# Nanobody design against an Aneurinibacillus DUF2642 protein

The target was a DUF2642 domain-containing protein from Aneurinibacillus, and the sequence used may represent a single domain of it. Its binding site lay mainly on β-strands, where hydrophobic side chains sat beside polar residues and accessible backbone. The binder was a 126-residue nanobody (VHH), numbered sequentially rather than by an antibody scheme.

Target sequence: MMQYDKYIGKMIQLTYSDLDGELVCVVGHILYTLKNRAFVFETAEEGRQLIVYNRHVLDIKEVSTPPAFTAPEIAPDNFA

Starting nanobody: DVQLVESGGGLVQAGGSLRLSCAASGFTFSDNAMYWGRQAPGKGREWVSGISSDSRNTAYASSVKGRFTISRDNAKNTLYLQMNNLKPEDTALYYCVKLLLISGYYRLRNLDFAYWGQGTQVTVSS

The predicted pose of the binder on its target:
Amino acid sequence: MMQYDKYIGKMIQLTYSDLDGELVCVVGHILYTLKNRAFVFETAEEGRQLIVYNRHVLDIKEVSTPPAFTAPEIAPDNFA
Amino acid sequence: DVQLVESGGGLVQAGGSLRLSCAASGFTFSDNAMYWGRQAPGKGREWVSGISSDSRNTAYASSVKGRFTISRDNAKNTLYLQMNNLKPEDTALYYCVKLLLISGYYRLRNLDFAYWGQGTQVTVSS
């Protein structure tokens, strides 16, 4: 059982650290997994395909797939 | 309501150590990745470290890698940051951070899409 196989076919918010050491948050879906090491991720907005390593993943949240208005207004940093 | 309360800051000499804590409430802590951010005087906010909900994966900004260790205790709804070999450039207000649900592609250097606590001050003297 691959670590992230359960998310295949699901729209998710993925948070990971990239190879440049930057924190990235992106919505899309996992196309397929690569031998318990990585997965190929396709972004929802532009259809970009990314290789993401399992050890770099910090968070995965399933998102509801509402229509074209799903880009939420992002709260300013004075929330909380 | 999401509440994030940091503690453990203080004044320390360069080379010293501090351990920060963050008490979290108002959400299911064990389902959420958590982050530390900081803001140095006269500078913008920046991310410091992140940890997955189950602690299996951690990440660190290059400036702190090897010196700082993030951890969590899901039974206590508490996030930690062990800071070793502190340097004057580590002086900042340190924040516990929870990300919001967002869409699109973003780089989160500043953790702009997040709930932030009130912060705990860390001051490193030479």

In the starting model, CDR1 and CDR2 gathered around the target's Leu58, Asp59 and Lys61, while CDR3 formed backbone hydrogen bonds along the strand from target Leu23 to Val27. Each candidate was made from, and compared with, the baseline, meaning the best design up to that point. Binding was never measured, and every structure and outcome here came from computational prediction.

## 1. G104N, F113V and Y115F

Together, these CDR3 changes were predicted to be harmless. Binder Gly104 had formed a main-chain hydrogen bond with target Val27, which Asn104 did not keep, and positions 113 and 115 had no lasting contact before or after. The nanobody repositioned, losing bonds to target Cys25 and Lys61 while its Leu111 reached target Leu23. The baseline was unchanged.

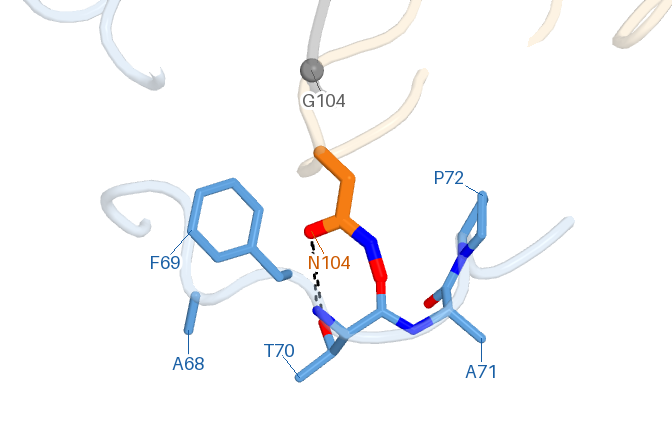
G104N near target Phe69 to Pro72, with the old binder overlaid on the new pose, the old side chain in gray, the new one in orange and target residues in blue. These views use one predicted model apiece and draw its polar contacts as dashes; the text counts only contacts that most of the models share.

## 2. Y35I, L99V and Y105N

This candidate performed on a par with the baseline in silico and was not kept. In CDR1, the smaller Ile35 retained target Leu23 but lost Leu58, which binder Ala33 picked up in a shifted pose. In CDR3, Val99 only grazed the target, as leucine had, and Asn105 traded tyrosine's hydrophobic contact with target Val24 and Val26 for contact with Glu45. The gains and losses may have cancelled.

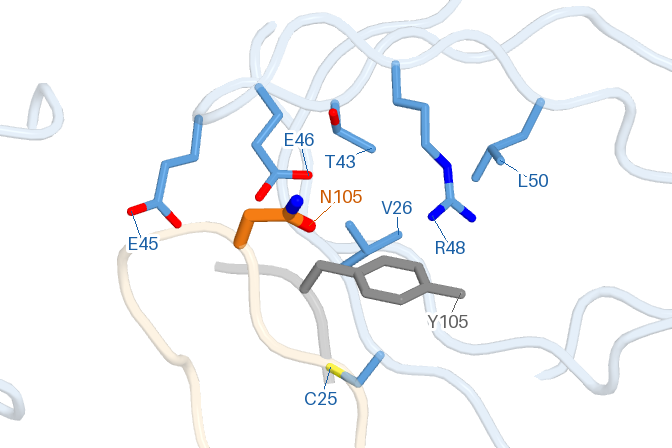
Y105N with target Val26, Thr43 and Glu45.

## 3. Y115N

Y115N was predicted to be neutral. Neither tyrosine nor asparagine at this end of CDR3 engaged the target consistently, which probably explains why the ring was dispensable. The baseline kept Tyr115.

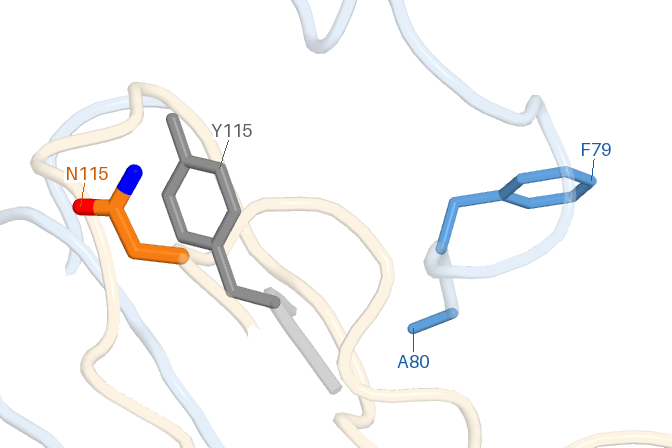
Y115N beside target Phe79 and Ala80.

## 4. R56H and L100G

The pair outperformed the baseline in silico, and both changes were carried forward. In CDR2, Arg56 had brushed target Gln3, whereas His56 made no persistent contact. In CDR3, position 100 bonded to target Gln13 through its backbone, so glycine preserved that bond, although binder Leu101 lost its contact with Gln13. The contacts did not explain the gain, and neither change was tested alone.

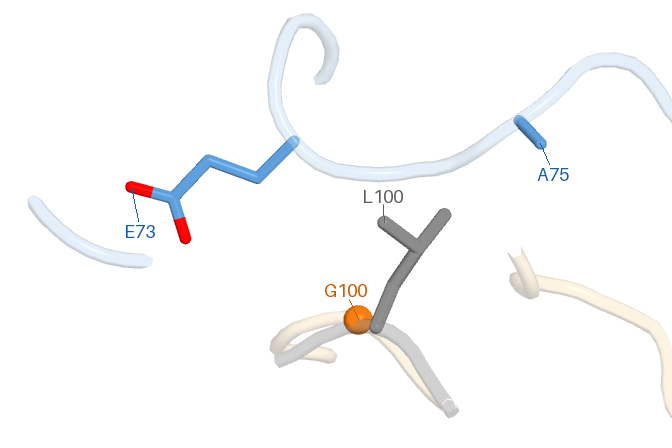
L100G near target Glu73 and Ala75.

## 5. D31E

The predictions were indifferent to D31E, and it was not adopted. This CDR1 residue hydrogen-bonded to target Lys61 through its main chain both before and after, so lengthening the acidic side chain apparently had little to act on.

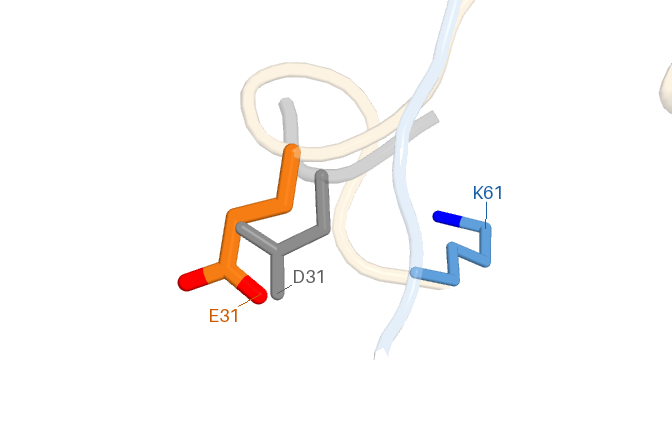
D31E next to target Lys61.

## 6. D31W, S52F and G104F

These changes brought a large predicted loss and were discarded. The model could no longer place the nanobody reliably. Binder Asp31 had bonded to target Lys61, Ser52 in CDR2 had rested against target Leu58, and Gly104 had paired with the backbone of target Val27. Aromatic rings in place of small residues may have crowded the interface, but no single change could be blamed.

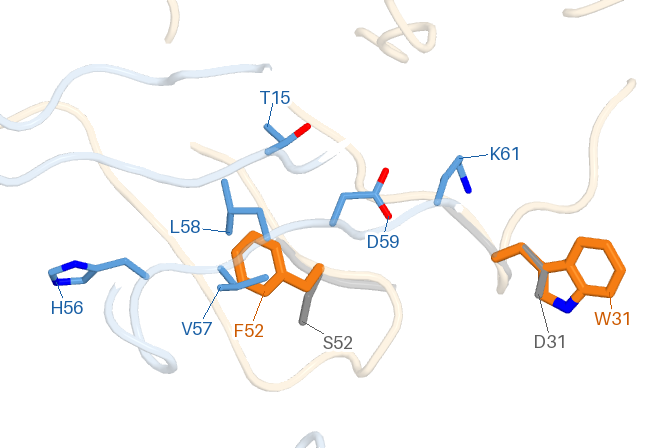
S52F and D31W overlaid on the earlier design's pose, near target Leu58, Asp59 and Lys61.

## 7. L108Y, R109K and F113S

This CDR3 combination was expected neither to help nor to hurt. Leu108 had lain against target Leu23 and Cys25 and bonded to the Leu23 backbone, while Tyr108 only skimmed Cys25. Lys109 did not keep arginine's salt bridge with target Glu22, and position 113 stayed unengaged. The binder resettled, with Leu101, Ile102 and Tyr105 finding target Gln13, Val27 and Glu45 respectively, perhaps in compensation. The baseline stood.

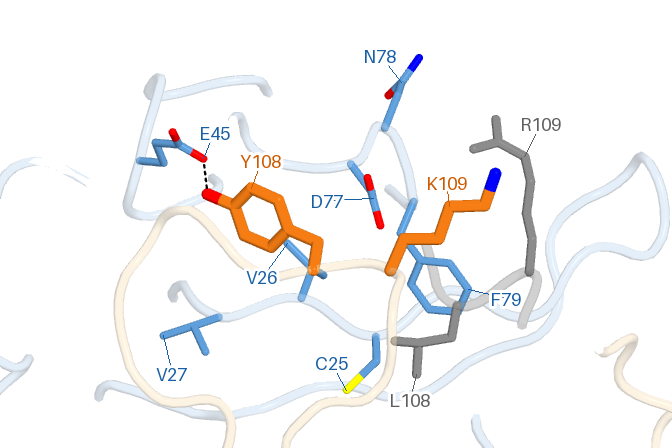
L108Y and R109K near target Cys25, Val26 and Phe79, with the old binder overlaid on the new pose.

## 8. Y105R, D112E and F113V

The candidate was predicted to bind worse and was dropped. Arg105 still lay against target Val24 and Val26, though a charged side chain may have suited these valines less than an aromatic ring. Positions 112 and 113 remained without stable contacts, and binder Asp31 lost its bond to target Lys61. Which change caused the decline was unresolved.

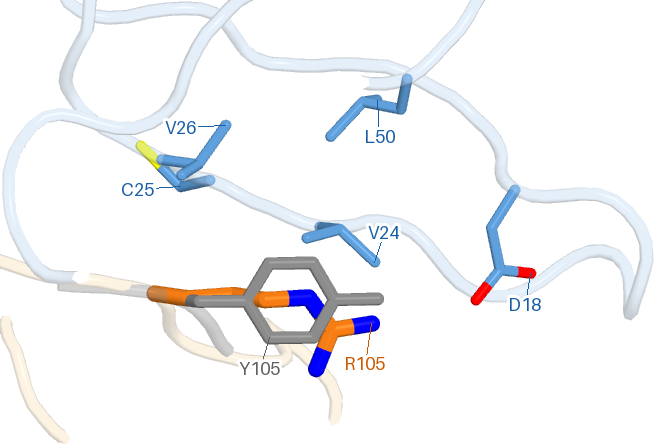
Y105R with target Asp18, Val24 and Val26.

## 9. G104V and F113V

Predicted binding was about level after these changes, and neither was retained. Like asparagine earlier, Val104 lacked glycine's backbone bond to target Val27, while Val113 gained a hydrophobic contact with target Ile74. In the altered pose, binder Ile102 moved from target Cys25 to Val27, Leu101 reached target Lys61, and Tyr105 left target Val24 and Val26. CDR3 seemed to have several comparable ways of sitting on the strand.

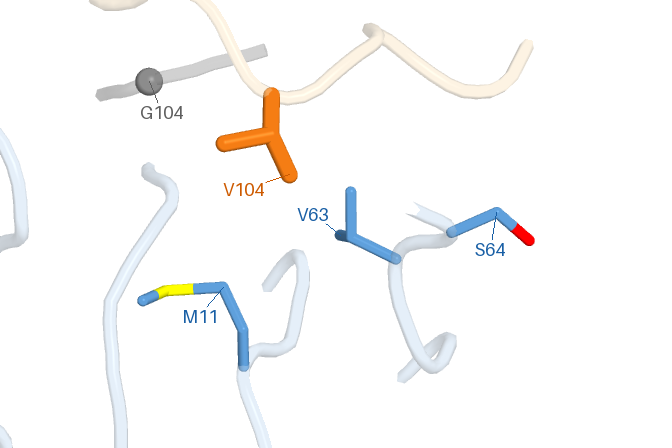
G104V near target Met11, Val63 and Ser64, with the old binder overlaid on the new pose.

## 10. A114G

A114G was predicted to be helpful and joined the baseline. Ala114, late in CDR3, had made no regular contact, and Gly114 lightly touched target Phe79. As the nanobody shifted, its Arg107 replaced Tyr105 against target Val24, and Gly104 lost its bond to target Val27. Glycine's flexibility or small size may have let the loop settle better, since the new touch alone seemed too faint to account for the gain.

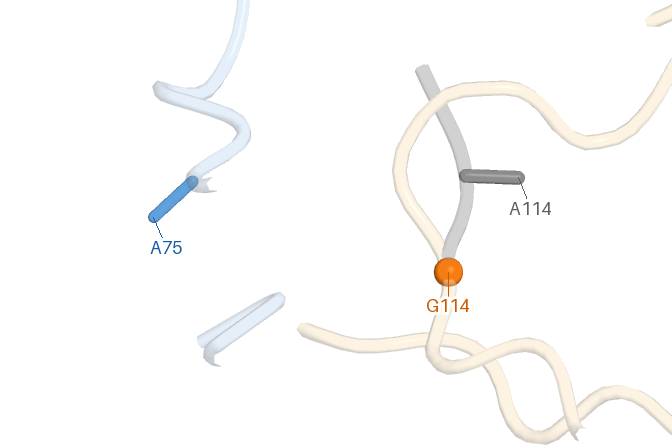
A114G beside target Ala75.

## 11. D112V

On its own, D112V underperformed in silico. Asp112 in CDR3 had no enduring partner on the target. Valine made a nonpolar contact with target Pro76, but binder Arg107 came away from target Val24. The added contact was evidently not enough in this setting, and the baseline kept Asp112.

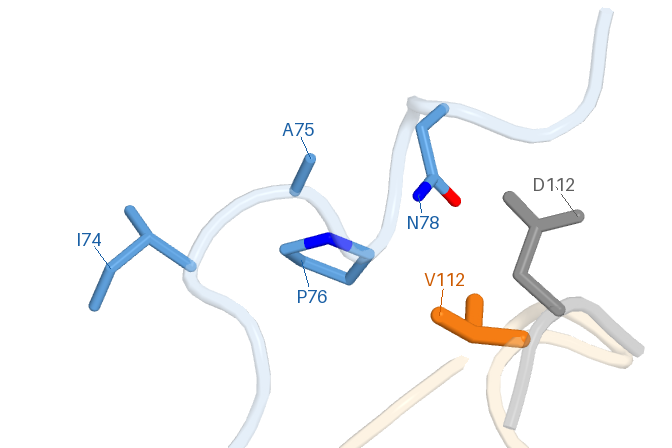
D112V among target Ile74, Ala75, Pro76 and Asn78.

## 12. L99P, Y105R and D112V

This candidate gave a predicted gain and became the baseline. Leu99 had only brushed target Thr15 and Lys61, whereas Pro99 sat against Lys61 and hydrogen-bonded to it through the backbone. Arg105 gave up tyrosine's contacts with target Val26, Thr43 and Glu45, and Val112 just reached target Leu23.

The pose also changed. Binder Tyr106 now lay against target Val27 and paired with its backbone, and Tyr35 gained contact with target Leu58, while Asn32 and Arg107 lost target Lys61 and Val24 respectively. Y105R and D112V had each appeared in a losing candidate, which pointed toward the proline without isolating it.

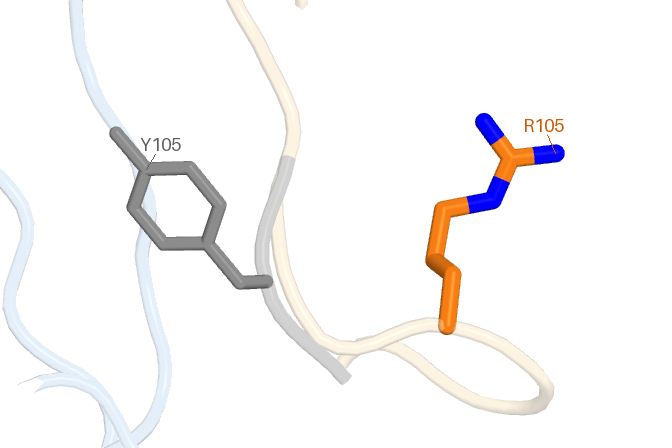
Y105R with the old binder overlaid on the new pose, and no target residue near enough to be drawn.

## 13. I102Y

I102Y was predicted to be harmful and was not carried forward. Ile102 in CDR3 had nestled among target Gln13, Cys25 and Val27. Tyrosine kept the backbone bond to Gln13 but lost that packing, suggesting that a compact, branched side chain fitted this patch better than a long, flat one.

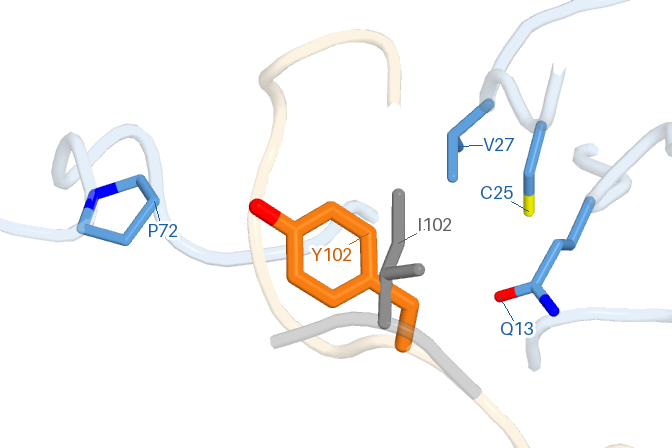
I102Y with target Gln13, Cys25, Val27 and Pro72.

## 14. Y35D, L111I and V112I

The candidate badly underperformed in silico, and no dependable binding arrangement emerged. Binder Tyr35 had covered target Leu23 and Leu58, while Leu111 and Val112 had only fringed Leu23. A charge against those leucines was the likeliest problem, given the conservative nature of the other changes, but Y35D was not tested alone. The baseline remained.

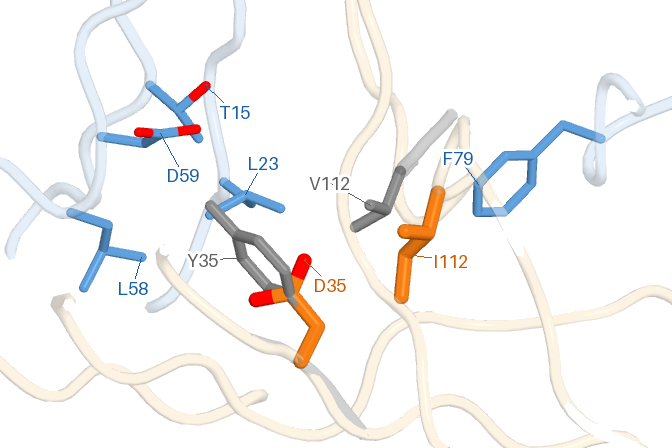
Y35D and V112I overlaid on the earlier design's pose, near target Leu23, Leu58 and Phe79.

## 15. A59F

With A59F, the nanobody was predicted to bind far worse, and the change was rejected. Ala59 in CDR2 had sat against target Leu58, and phenylalanine reached Leu23 as well. However, the binder moved: Ile102 and Tyr106 both left target Val27, and Tyr106 paired with the target Cys25 backbone instead. The ring probably acted as a wedge, costing more in CDR3 than its extra hydrophobic contact returned.

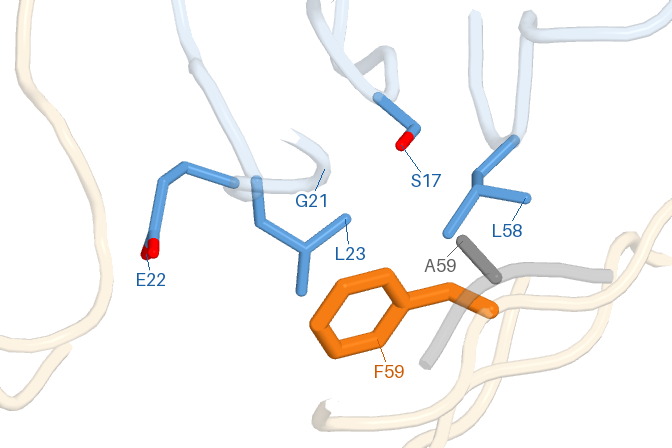
A59F with target Glu22, Leu23 and Leu58.

## 16. S53V

S53V was predicted to be harmless but offered no advantage, so serine stayed. Neither side chain at this CDR2 position held onto the target, and the added hydrophobic surface seemingly found no partner.

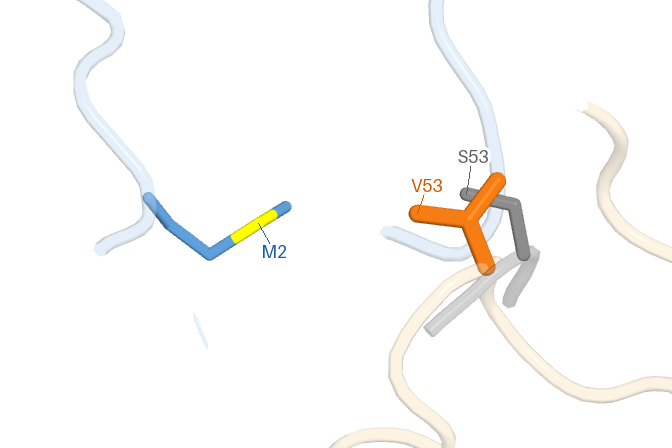
S53V near target Met2.

## 17. P99L

Restoring leucine with P99L was expected to hurt, and the baseline kept Pro99. Leu99 merely grazed target Thr15, without proline's packing and backbone bond at target Lys61. The pose moved, and binder Asn110 lost its hold on target Glu22 and Leu23, although Asn32 regained Lys61 and His56 reached target Met1. This reversal isolated the proline's value, which may have come partly from its rigid ring shaping the base of CDR3.

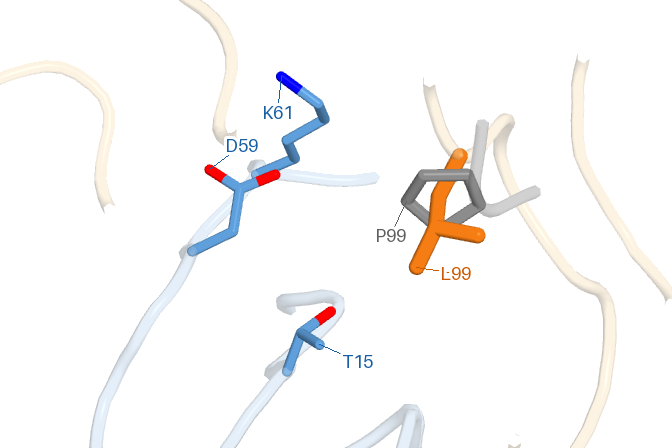
P99L with target Thr15, Asp59 and Lys61.

## 18. Y35R, G104A and Y106N

These changes were predicted to be very harmful and were set aside. The model found no convincing placement for the binder. Arg35 put a charge where tyrosine had covered target Leu23 and Leu58. Asn106 removed a ring that had spanned target Val27, Ala44, Glu45 and Pro67, while Gly104 had only skimmed target Phe69. Losing either tyrosine could plausibly explain the result, but their effects were not separated.

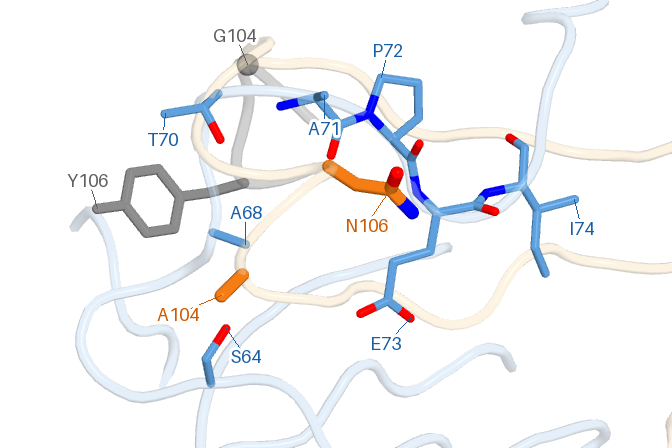
Y106N and G104A overlaid on the earlier design's pose, near target Ser64, Ala68 and Thr70 to Ile74.

## 19. A33Y and G114Y

The pair produced a large predicted loss, with no trustworthy model of the complex, and was not kept. Ala33 in CDR1 had fitted against target Asp59, and the backbone of binder Gly114 had by now formed a hydrogen bond with target Asn78. Either close approach may have left too little room for tyrosine.

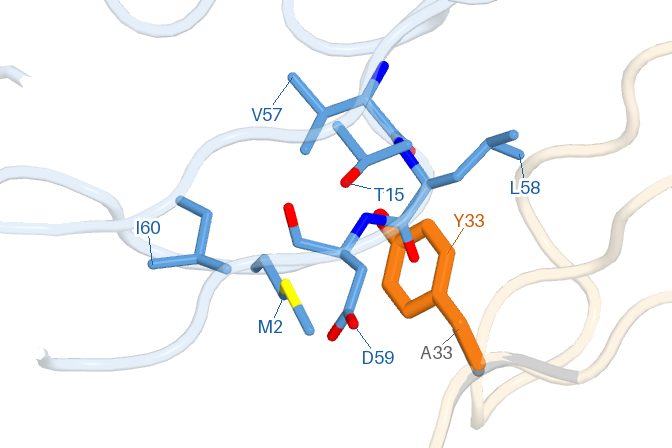
A33Y overlaid on the earlier design's pose, near target Thr15, Leu58 and Asp59.

## The final design

The best design overall was candidate 12, which carried R56H, L99P, L100G, Y105R, D112V and A114G. It far outperformed the starting nanobody in silico, and its interface was predicted with confidence.

Final nanobody: DVQLVESGGGLVQAGGSLRLSCAASGFTFSDNAMYWGRQAPGKGREWVSGISSDSHNTAYASSVKGRFTISRDNAKNTLYLQMNNLKPEDTALYYCVKPGLISGRYRLRNLVFGYWGQGTQVTVSS

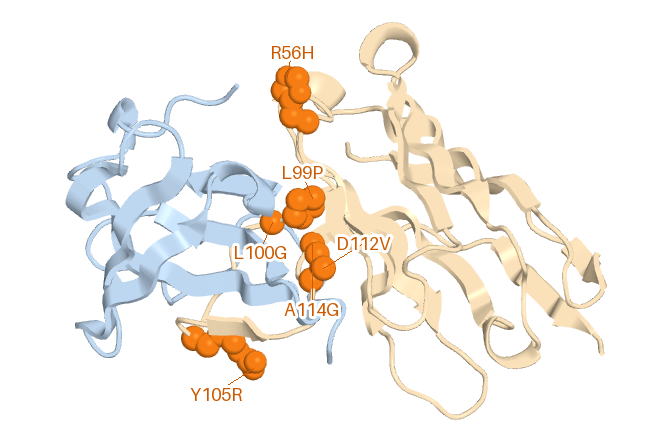
The whole final complex, with the target in pale blue, the binder in pale orange and side chains that differ from the start as orange spheres.

## What the predictions favored for this target

The predictions favored a CDR3 running along the target's strand, with binder Tyr106, Leu108 and Asn110 bonded backbone to backbone with target Val27, Cys25 and Leu23. The best-supported side-chain preferences were proline at binder position 99, against target Lys61, and isoleucine at 102, against target Gln13, Cys25 and Val27. Glycine was preferred to alanine at 114, near target Asn78 and Phe79. The final model also used Tyr106 for broad packing and Arg109 for a salt bridge with target Glu22, though neither was tested alone and the bridge had been expendable in an earlier pose.

Target Leu23 and Leu58 formed a second anchor, covered by binder Tyr35 and framework Trp47, with small residues at 33, 52 and 59 fitting around Leu58 and Asp59. Binder Asn57 added hydrogen bonds to the target backbone at Asn54 and Val57. The predictions argued against aromatic rings at binder positions 59 and 102 and, less directly because other changes came with them, against charge at 35 and bulk at 33, 52 or 114. Positions 31, 53 and 115 tolerated the single changes tried, and an extra hydrophobic contact was no predicted benefit when it disturbed the fit of CDR3.